The target is a DUF695 domain-containing protein from Sphingomonadaceae, or possibly one domain of it.

Target sequence: MGFFDWFKRRVQPPAEAAPPPAPEVLEPDTPWRVGCGDDDVWMIDPEGVRRSVALADLFAIAIEASDTGTAGLDVWWLFYGEDEDLAFSAPLGAAGQAAMVARLSTLPGFRHDRLAEATESSDVDTFVLWQRPFD

Starting minibinder: NKEEKKEEILRLILMYLKIRKMLYRMLKKMAKKMANGKASENERQYLRRVKLYVKIFLDFMEEILMRMINELDDDDFDAEYFRRLLRRRRRR

This is the structural model for those sequences.
């Protein structure tokens, strides 16, 4: 299978999307929180909504810097899970980030250099920190 | 021989740089079409997914090329030149 075949299969135009599953709502008015336990990585947004992806289903971890923020770049963690779909996002600097990164750093192939690039970036970009190995 | 291996590495690096430039131009065109404020949530998520796959693929190609370069002697002058070519920033 060549590069263009691999790429074309993954970038087909969007079909009608199913609605996302209803979020779990835990506690409203909380700060953004993130974490990684033994078996999953998760976030809780300020409205108390919790989302997670099992580490066994994790497809990719990325950071996206965009200029849509009110005070310079808006920088977000992106966690891709089952079916290579975005499972959740959380802002860079969320509470619990250091512990989450310490756990994610044990994933084979985790790119600390990409994380450093993302935190130092002054430009719009996407930084892939980890991707599930190809078969 | 060693010179044939270096020529192959250079050819592959130049091909990688052309592919990278083409893919970034495609991403820029897609972002432009969506900049007028008419993009649906599905269209925005599609662009994000395309960006993800582009970056994953380019990282994979870069990793293969870096392994080929690292098979050369550590003190080879051309190896450092190849690393410099490969590591230029064009990630937008």
């Amino acid at each position: 299978m060549g590069f263009f075949d691999w790429f074309k299969r993954r970038v087909q135009p969007p079909a009608e999307a199913a609605p996302p599953p209803a979020p779990e709502v835990l506690e409203p008015d909380t700060p953004w929180r993130v974490g990684c336990g033994d078996d999953d990585v998760w976030m809780i947004d300020p409205e108390g909504v919790r989302r997670s992806v099992a580490l066994a289903d994790l497809f990719a971890i990325a950071i996206e810097a965009s200029d849509t923020g009110t005070a310079g770049l808006d920088v977000w963690w992106l966690f891709y899970g089952e079916d290579e779909d975005l499972a959740f996002s959380a802002p860079l600097g969320a509470a619990g980030q250091a512990a989450m990164v310490a756990r994610l750093s044990t994933l084979p192939g985790f790119r600390h250099d990409r994380l450093a690039e993302a935190t130092e970036s002054s430009d719009v970009d996407t930084f892939v920190l980890w991707q599930r190995p190809f078969d | 021989n060693k010179e044939e291996k270096k020529e192959e590495i250079l050819r592959l690096i130049l091909m990688y740089l052309k592919i990278r430039k083409m893919l970034y131009r495609m991403l820029k065109k897609m972002a432009k079409k969506m900049a007028n404020g008419k993009a649906s949530e599905n269209e925005r998520q599609y662009l994000r997914r395309v960006k993800l796959y582009v970056k994953i693929f380019l990282d994979f190609m870069e990793e293969i090329l870096m392994r080929m370069i690292n098979e050369l002697d550590d003190d080879d002058f051309d190896a450092e030149y190849f690393r410099r070519l490969l590591r230029r920033r064009r990630r937008r």

All structures and effects described here are model predictions, and none has been tested in an experiment.

In the first step, the Tyr46Glu/Arg91Gln variant shows unchanged predicted binding relative to the starting design, which remains the reference, the best design so far. The binder's Tyr46 lies along the target's loop from Val11 to Pro14 and hydrogen-bonds to the Val11 backbone. Glutamate keeps none of this, and Gln91 gives up a faint contact with the target's Asp125. These contacts appear dispensable, extensive as the tyrosine's look.

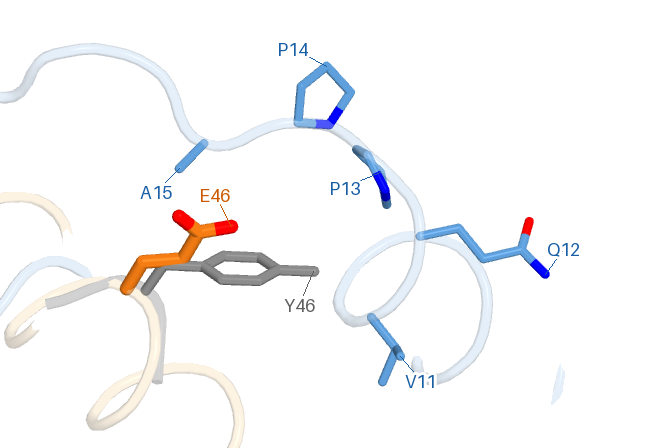
Tyr46Glu beside target residues Val11 to Ala15, with the old side chain gray, the new one orange and the target's residues blue. Only one of the repeated predictions is pictured each time, with dashes for its possible hydrogen bonds; the description keeps to bonds found in a majority of the models.

If the binder is given Leu23Lys, it will likely bind the target worse. Leu23, in the first helix, only brushes the target's Phe7, and lysine makes no lasting contact. Elsewhere, the binder's Arg48 leaves the target's Glu64 and Leu78 for Leu86. A charge at this hydrophobic position may disturb how the binder sits, though the contacts do not establish a cause.

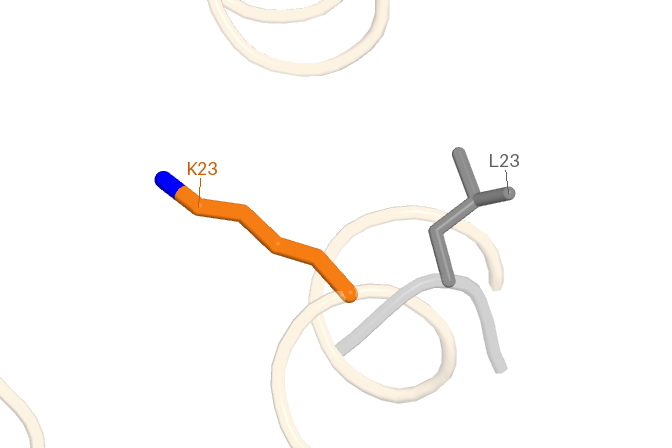
Leu23Lys, with the old binder laid onto the new pose and no target residue close enough to draw.

Introduced into this binder, Asn42Asp/Lys55Arg is a predicted setback for binding. Position 42 has little contact before or after. Lys55, in the second helix, forms a salt bridge with the target's Asp125 and rests against Thr126 and Val128. Arginine keeps the latter contacts and hydrogen-bonds to the Thr126 backbone, but loses the bridge and comes near the target's Arg114. Repulsion between the arginines is a plausible cause, although neither mutation is tried alone.

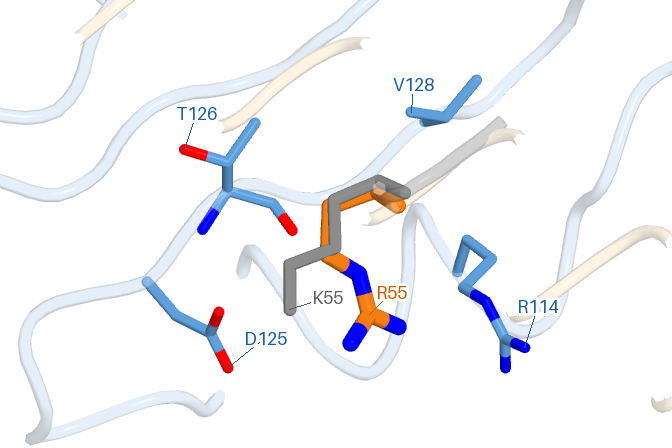
Lys55Arg with the target's Arg114, Asp125, Thr126 and Val128.

Judged against the reference, the Ile19Ala variant's modelled hold on the target is neither firmer nor looser. Neither side chain at this first-helix position makes steady contact with the target, so trimming it takes nothing obvious from the interface.

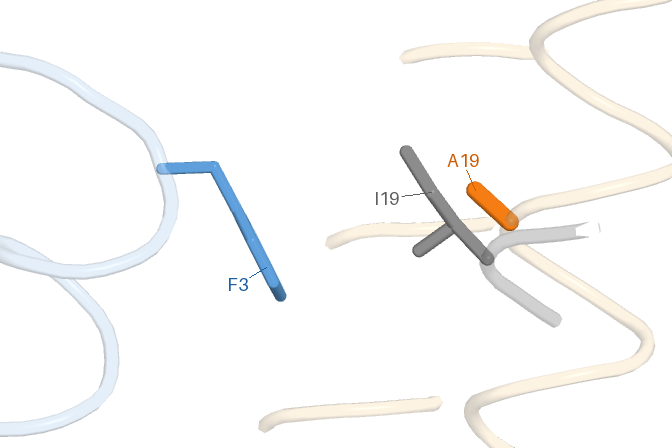
Ile19Ala with the target's Phe3.

For Leu23Ile/Asn42Tyr, the prediction is affinity-neutral. Tyr42 settles against the target's Pro14, which asparagine only grazes, but this brings the pair no net benefit. Ile23 loses the faint contact with the target's Phe7, just as lysine does. The earlier setback therefore probably owes more to the charge than to that lost contact.

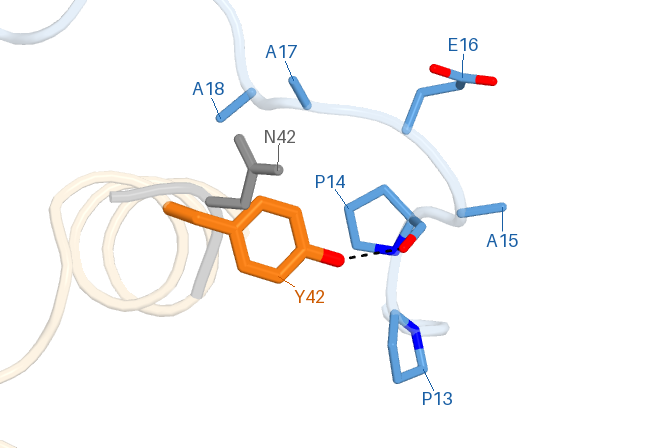
Asn42Tyr beside the target's stretch from Pro13 to Ala18.

The Leu52Glu variant shows reduced binding in the model. Leu52, in the second helix, sits against Tyr80 on a strand of the target. Glutamate makes no steady contact, and the binder adopts a different pose. Leucine can cover an aromatic ring with nonpolar surface, whereas a carboxylate is costly to remove from water, which probably explains the loss.

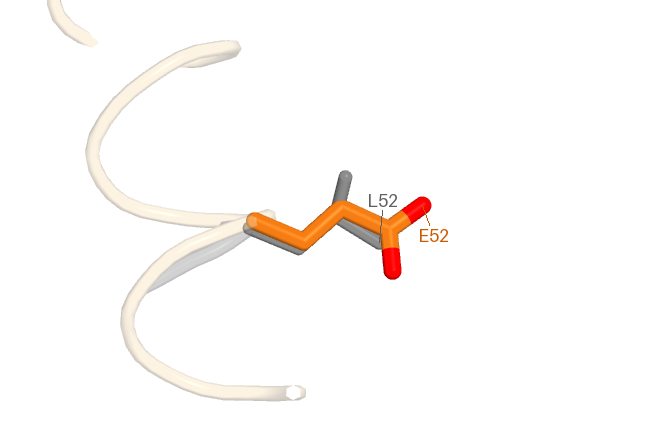
Leu52Glu, with the old binder laid onto the new pose and no target residue near enough to show.

Given Lys55Leu/Phe60Asp, the binder will likely bind no differently. Leu55 retains the contacts with the target's Thr126 and Val128 without the bridge to Asp125, and Asp60 abandons the target's Phe134. The binder's Gln45 picks up the target's Asp85 and Leu86, perhaps in compensation, while its Arg48 again leaves Glu64. Neither salt bridge seems essential, so their loss alone is a poor explanation for the earlier setbacks.

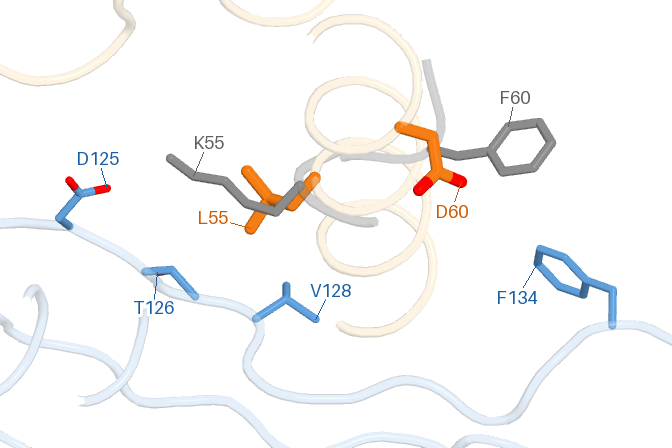
Lys55Leu/Phe60Asp with the target's Asp125, Thr126, Val128 and Phe134.

Phe57Lys is a severe setback for predicted binding. The binder's Phe57 nestles against Phe3 and Trp6 in the target's N-terminal helix, and with lysine the binder can no longer be placed reliably. This single mutation suggests that the aromatic cluster is an anchor, and that a flexible, charged chain cannot stand in for the ring.

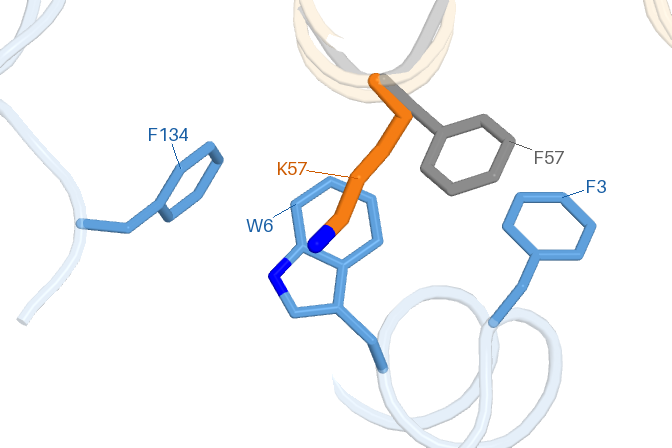
Phe57Lys laid onto the earlier design's pose, with the target's Phe3, Trp6 and Phe134.

Against the reference, the Leu52Ala/Ile56Val variant's computed hold is far looser. Besides the contact of Leu52 with the target's Tyr80, this step affects Ile56, which fits among the target's Phe59, Val128, Gln131 and Phe134. Both replacements are nonpolar but smaller, and no dependable pose emerges. The surface seems to need enough bulk to fill it, though the two mutations' shares cannot be separated.

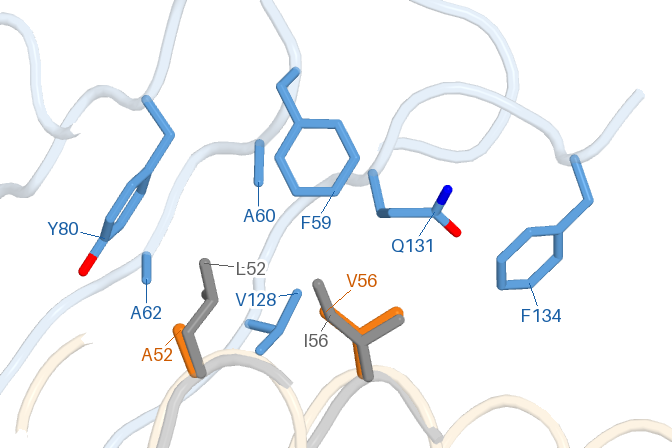
Leu52Ala/Ile56Val laid onto the earlier design's pose, with target residues including Phe59, Tyr80, Val128, Gln131 and Phe134.

Tyr53Glu/Phe57Leu is predicted to be strongly affinity-reducing. The binder's Tyr53 touches the target's Arg10, Val11 and Phe59 and hydrogen-bonds to Glu84. Glutamate would remove that ring and bring a negative charge near Glu84, while Leu57 would offer the target's Phe3 and Trp6 a smaller, nonaromatic partner. The model finds no convincing arrangement for the pair, so whether leucine alone would serve at 57 stays open.

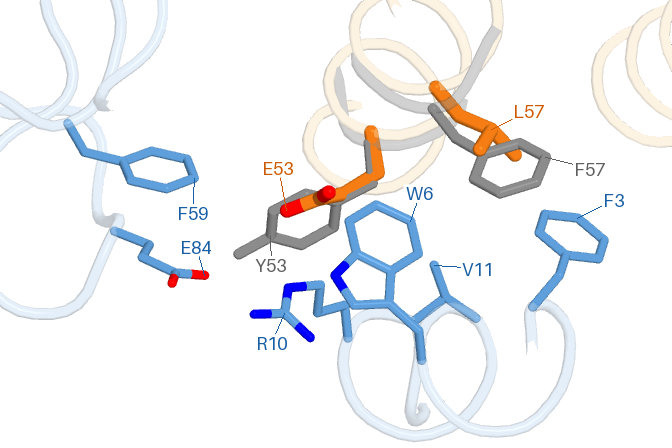
Tyr53Glu/Phe57Leu laid onto the earlier design's pose, with the target's Phe3, Trp6, Arg10, Val11, Phe59 and Glu84.

The Val50Lys/Phe57Lys variant shows greatly reduced predicted binding. Val50 makes a nonpolar contact with the target's Val11, and with both lysines present the binder's placement becomes uncertain. Since Phe57Lys does this much by itself, the step says little about position 50.

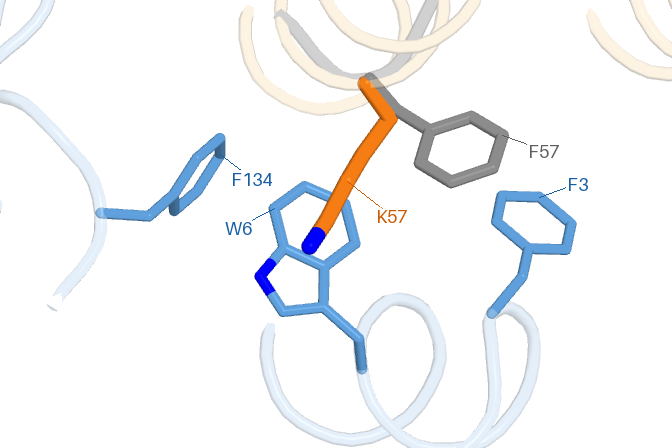
Phe57Lys in the double variant, laid onto the earlier design's pose, with the target's Phe3, Trp6 and Phe134.

With Arg91Gln alone, the binder will likely bind no differently. This loop residue near the binder's C terminus loses its marginal contact with the target's Asp125. Elsewhere, the binder's Asn42 gains a hydrogen bond to the target's Ala15 backbone, and its Tyr53 reaches Trp6. The result suggests that Arg91Gln is not masking a cost of Tyr46Glu in the first step.

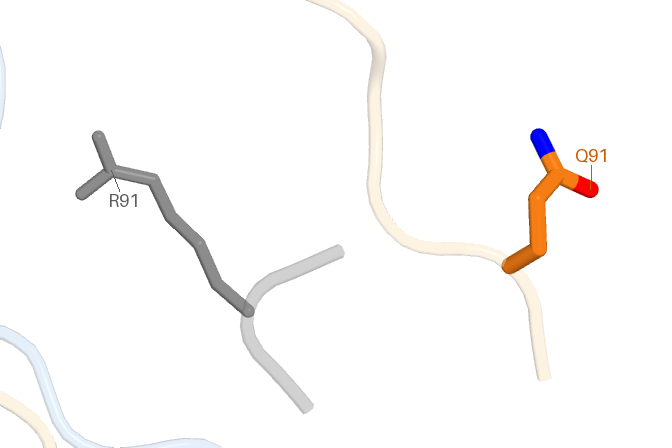
Arg91Gln, with the old binder laid onto the new pose and no target residue within drawing range.

Introduced into this binder, Arg49Lys/Asp59Asn is a predicted improvement, and the variant becomes the reference. Lys49 preserves arginine's salt bridge with the target's Asp85 and its hydrogen bond to the Glu84 backbone. Asn59 trades a salt bridge with the target's Arg114 for hydrogen bonds to that residue and to the Val128 backbone. An amide can donate as well as accept hydrogen bonds, which may suit this site, but the credit belongs to the pair. The binder's Glu62 and Arg89 also gain salt bridges, with the target's Arg111 and Glu117 respectively.

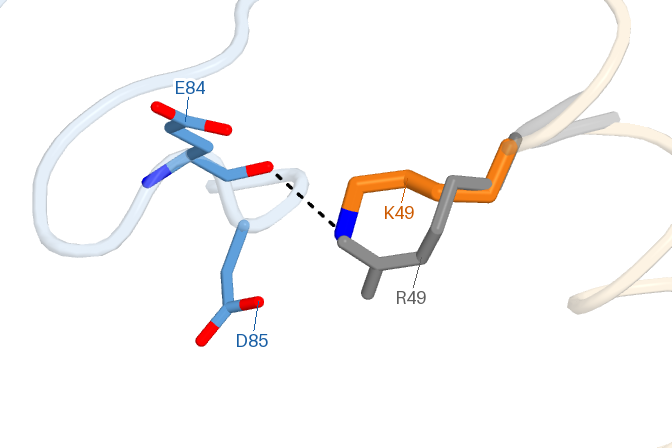
Arg49Lys with the target's Glu84 and Asp85, the old binder laid onto the new pose.

Judged against this new reference, the Ile19Lys/Ile56Glu variant's modelled hold is much looser. Position 19 still has no steady contact. Glu56 loses isoleucine's contacts with the target's Phe59, Val128 and Gln131, and the pose changes. A charge facing this largely nonpolar patch is the likelier cause, although Lys19 could also unsettle the binder's own fold.

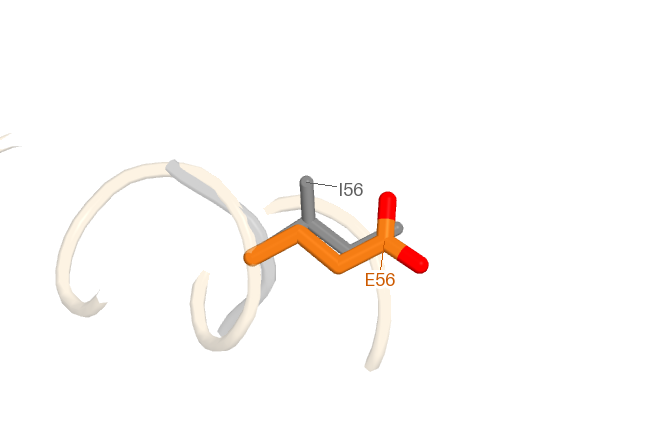
Ile56Glu, with the old binder laid onto the new pose and no target residue close enough to appear.

Asp74Tyr/Arg89Asp is computed to be affinity-neutral. Position 74, in a binder loop, engages the target with neither side chain. Arg89 pairs with the target's Glu117 but also lies near the like charges of Arg111 and Arg114, and aspartate makes no lasting contact. Attraction and repulsion are lost together and may roughly cancel.

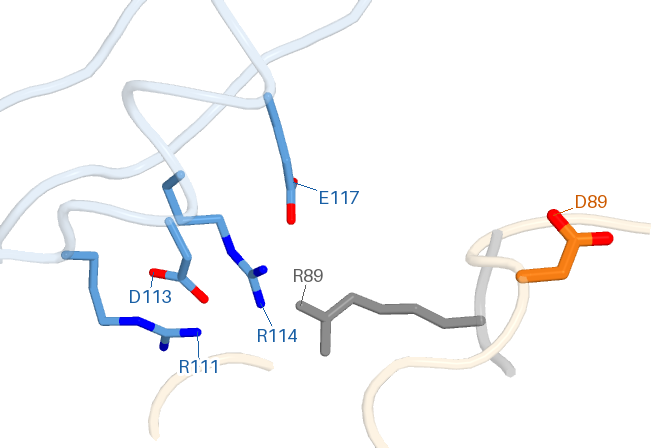
Arg89Asp with the target's Arg111, Asp113, Arg114 and Glu117.

The Ile56Met variant shows improved predicted binding and becomes the reference. Methionine keeps the contacts with the target's Phe59, Val128 and Gln131 and reaches Phe134, which isoleucine no longer touches after Arg49Lys/Asp59Asn. Its backbone hydrogen-bonds to the target's Gln131, and the binder's Asn59 gains a bond to the same residue. A longer, unbranched nonpolar chain probably fills this patch better, consistent with the losses in variants carrying valine or glutamate here.

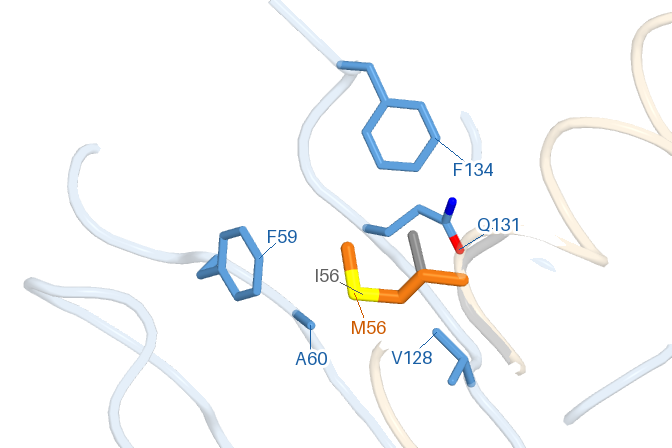
Ile56Met with the target's Phe59, Ala60, Val128, Gln131 and Phe134, the old binder laid onto the new pose.

The best design overall carries Arg49Lys/Ile56Met/Asp59Asn. It is predicted to bind better than the starting design, and its interface is modelled with confidence.

Final sequence: NKEEKKEEILRLILMYLKIRKMLYRMLKKMAKKMANGKASENERQYLRKVKLYVKMFLNFMEEILMRMINELDDDDFDAEYFRRLLRRRRRR

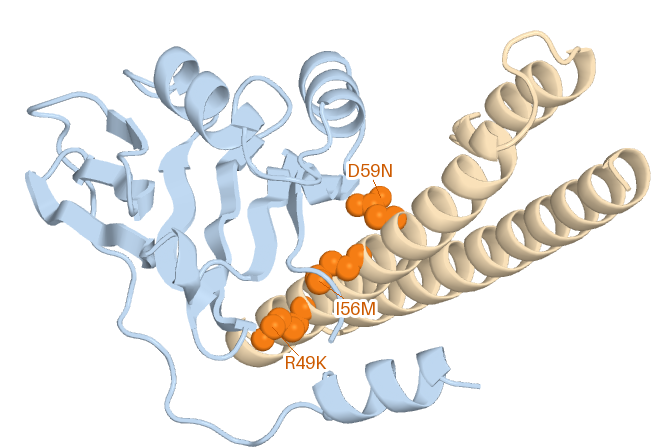
The whole final complex, with the target pale blue, the binder pale orange and the side chains that differ from the start as orange spheres.

The predictions favor a binder whose second helix presents a substantial hydrophobic face. Single mutations support phenylalanine at 57 for the target's Phe3 and its surroundings, leucine at 52 for Tyr80, and methionine at 56 for the patch formed by Phe59, Val128, Gln131 and Phe134. The binder's Tyr53, which links the target's N-terminal helix with Phe59 and Glu84, also looks worth keeping, though it is only changed as part of a pair.

Around that core, the predictions favor lysine at 49, facing the target's Glu84 and Asp85, together with asparagine at 59 to hydrogen-bond with Arg111, Arg114, Gln131 and the Val128 backbone. Binder positions 46, 60, 74, 89 and 91 appear more forgiving in the combinations tried. The changes to avoid are charge at 23, 52, 56 or 57, shrinking 52 and 56 together, and possibly arginine at 55, where it approaches the target's Arg114.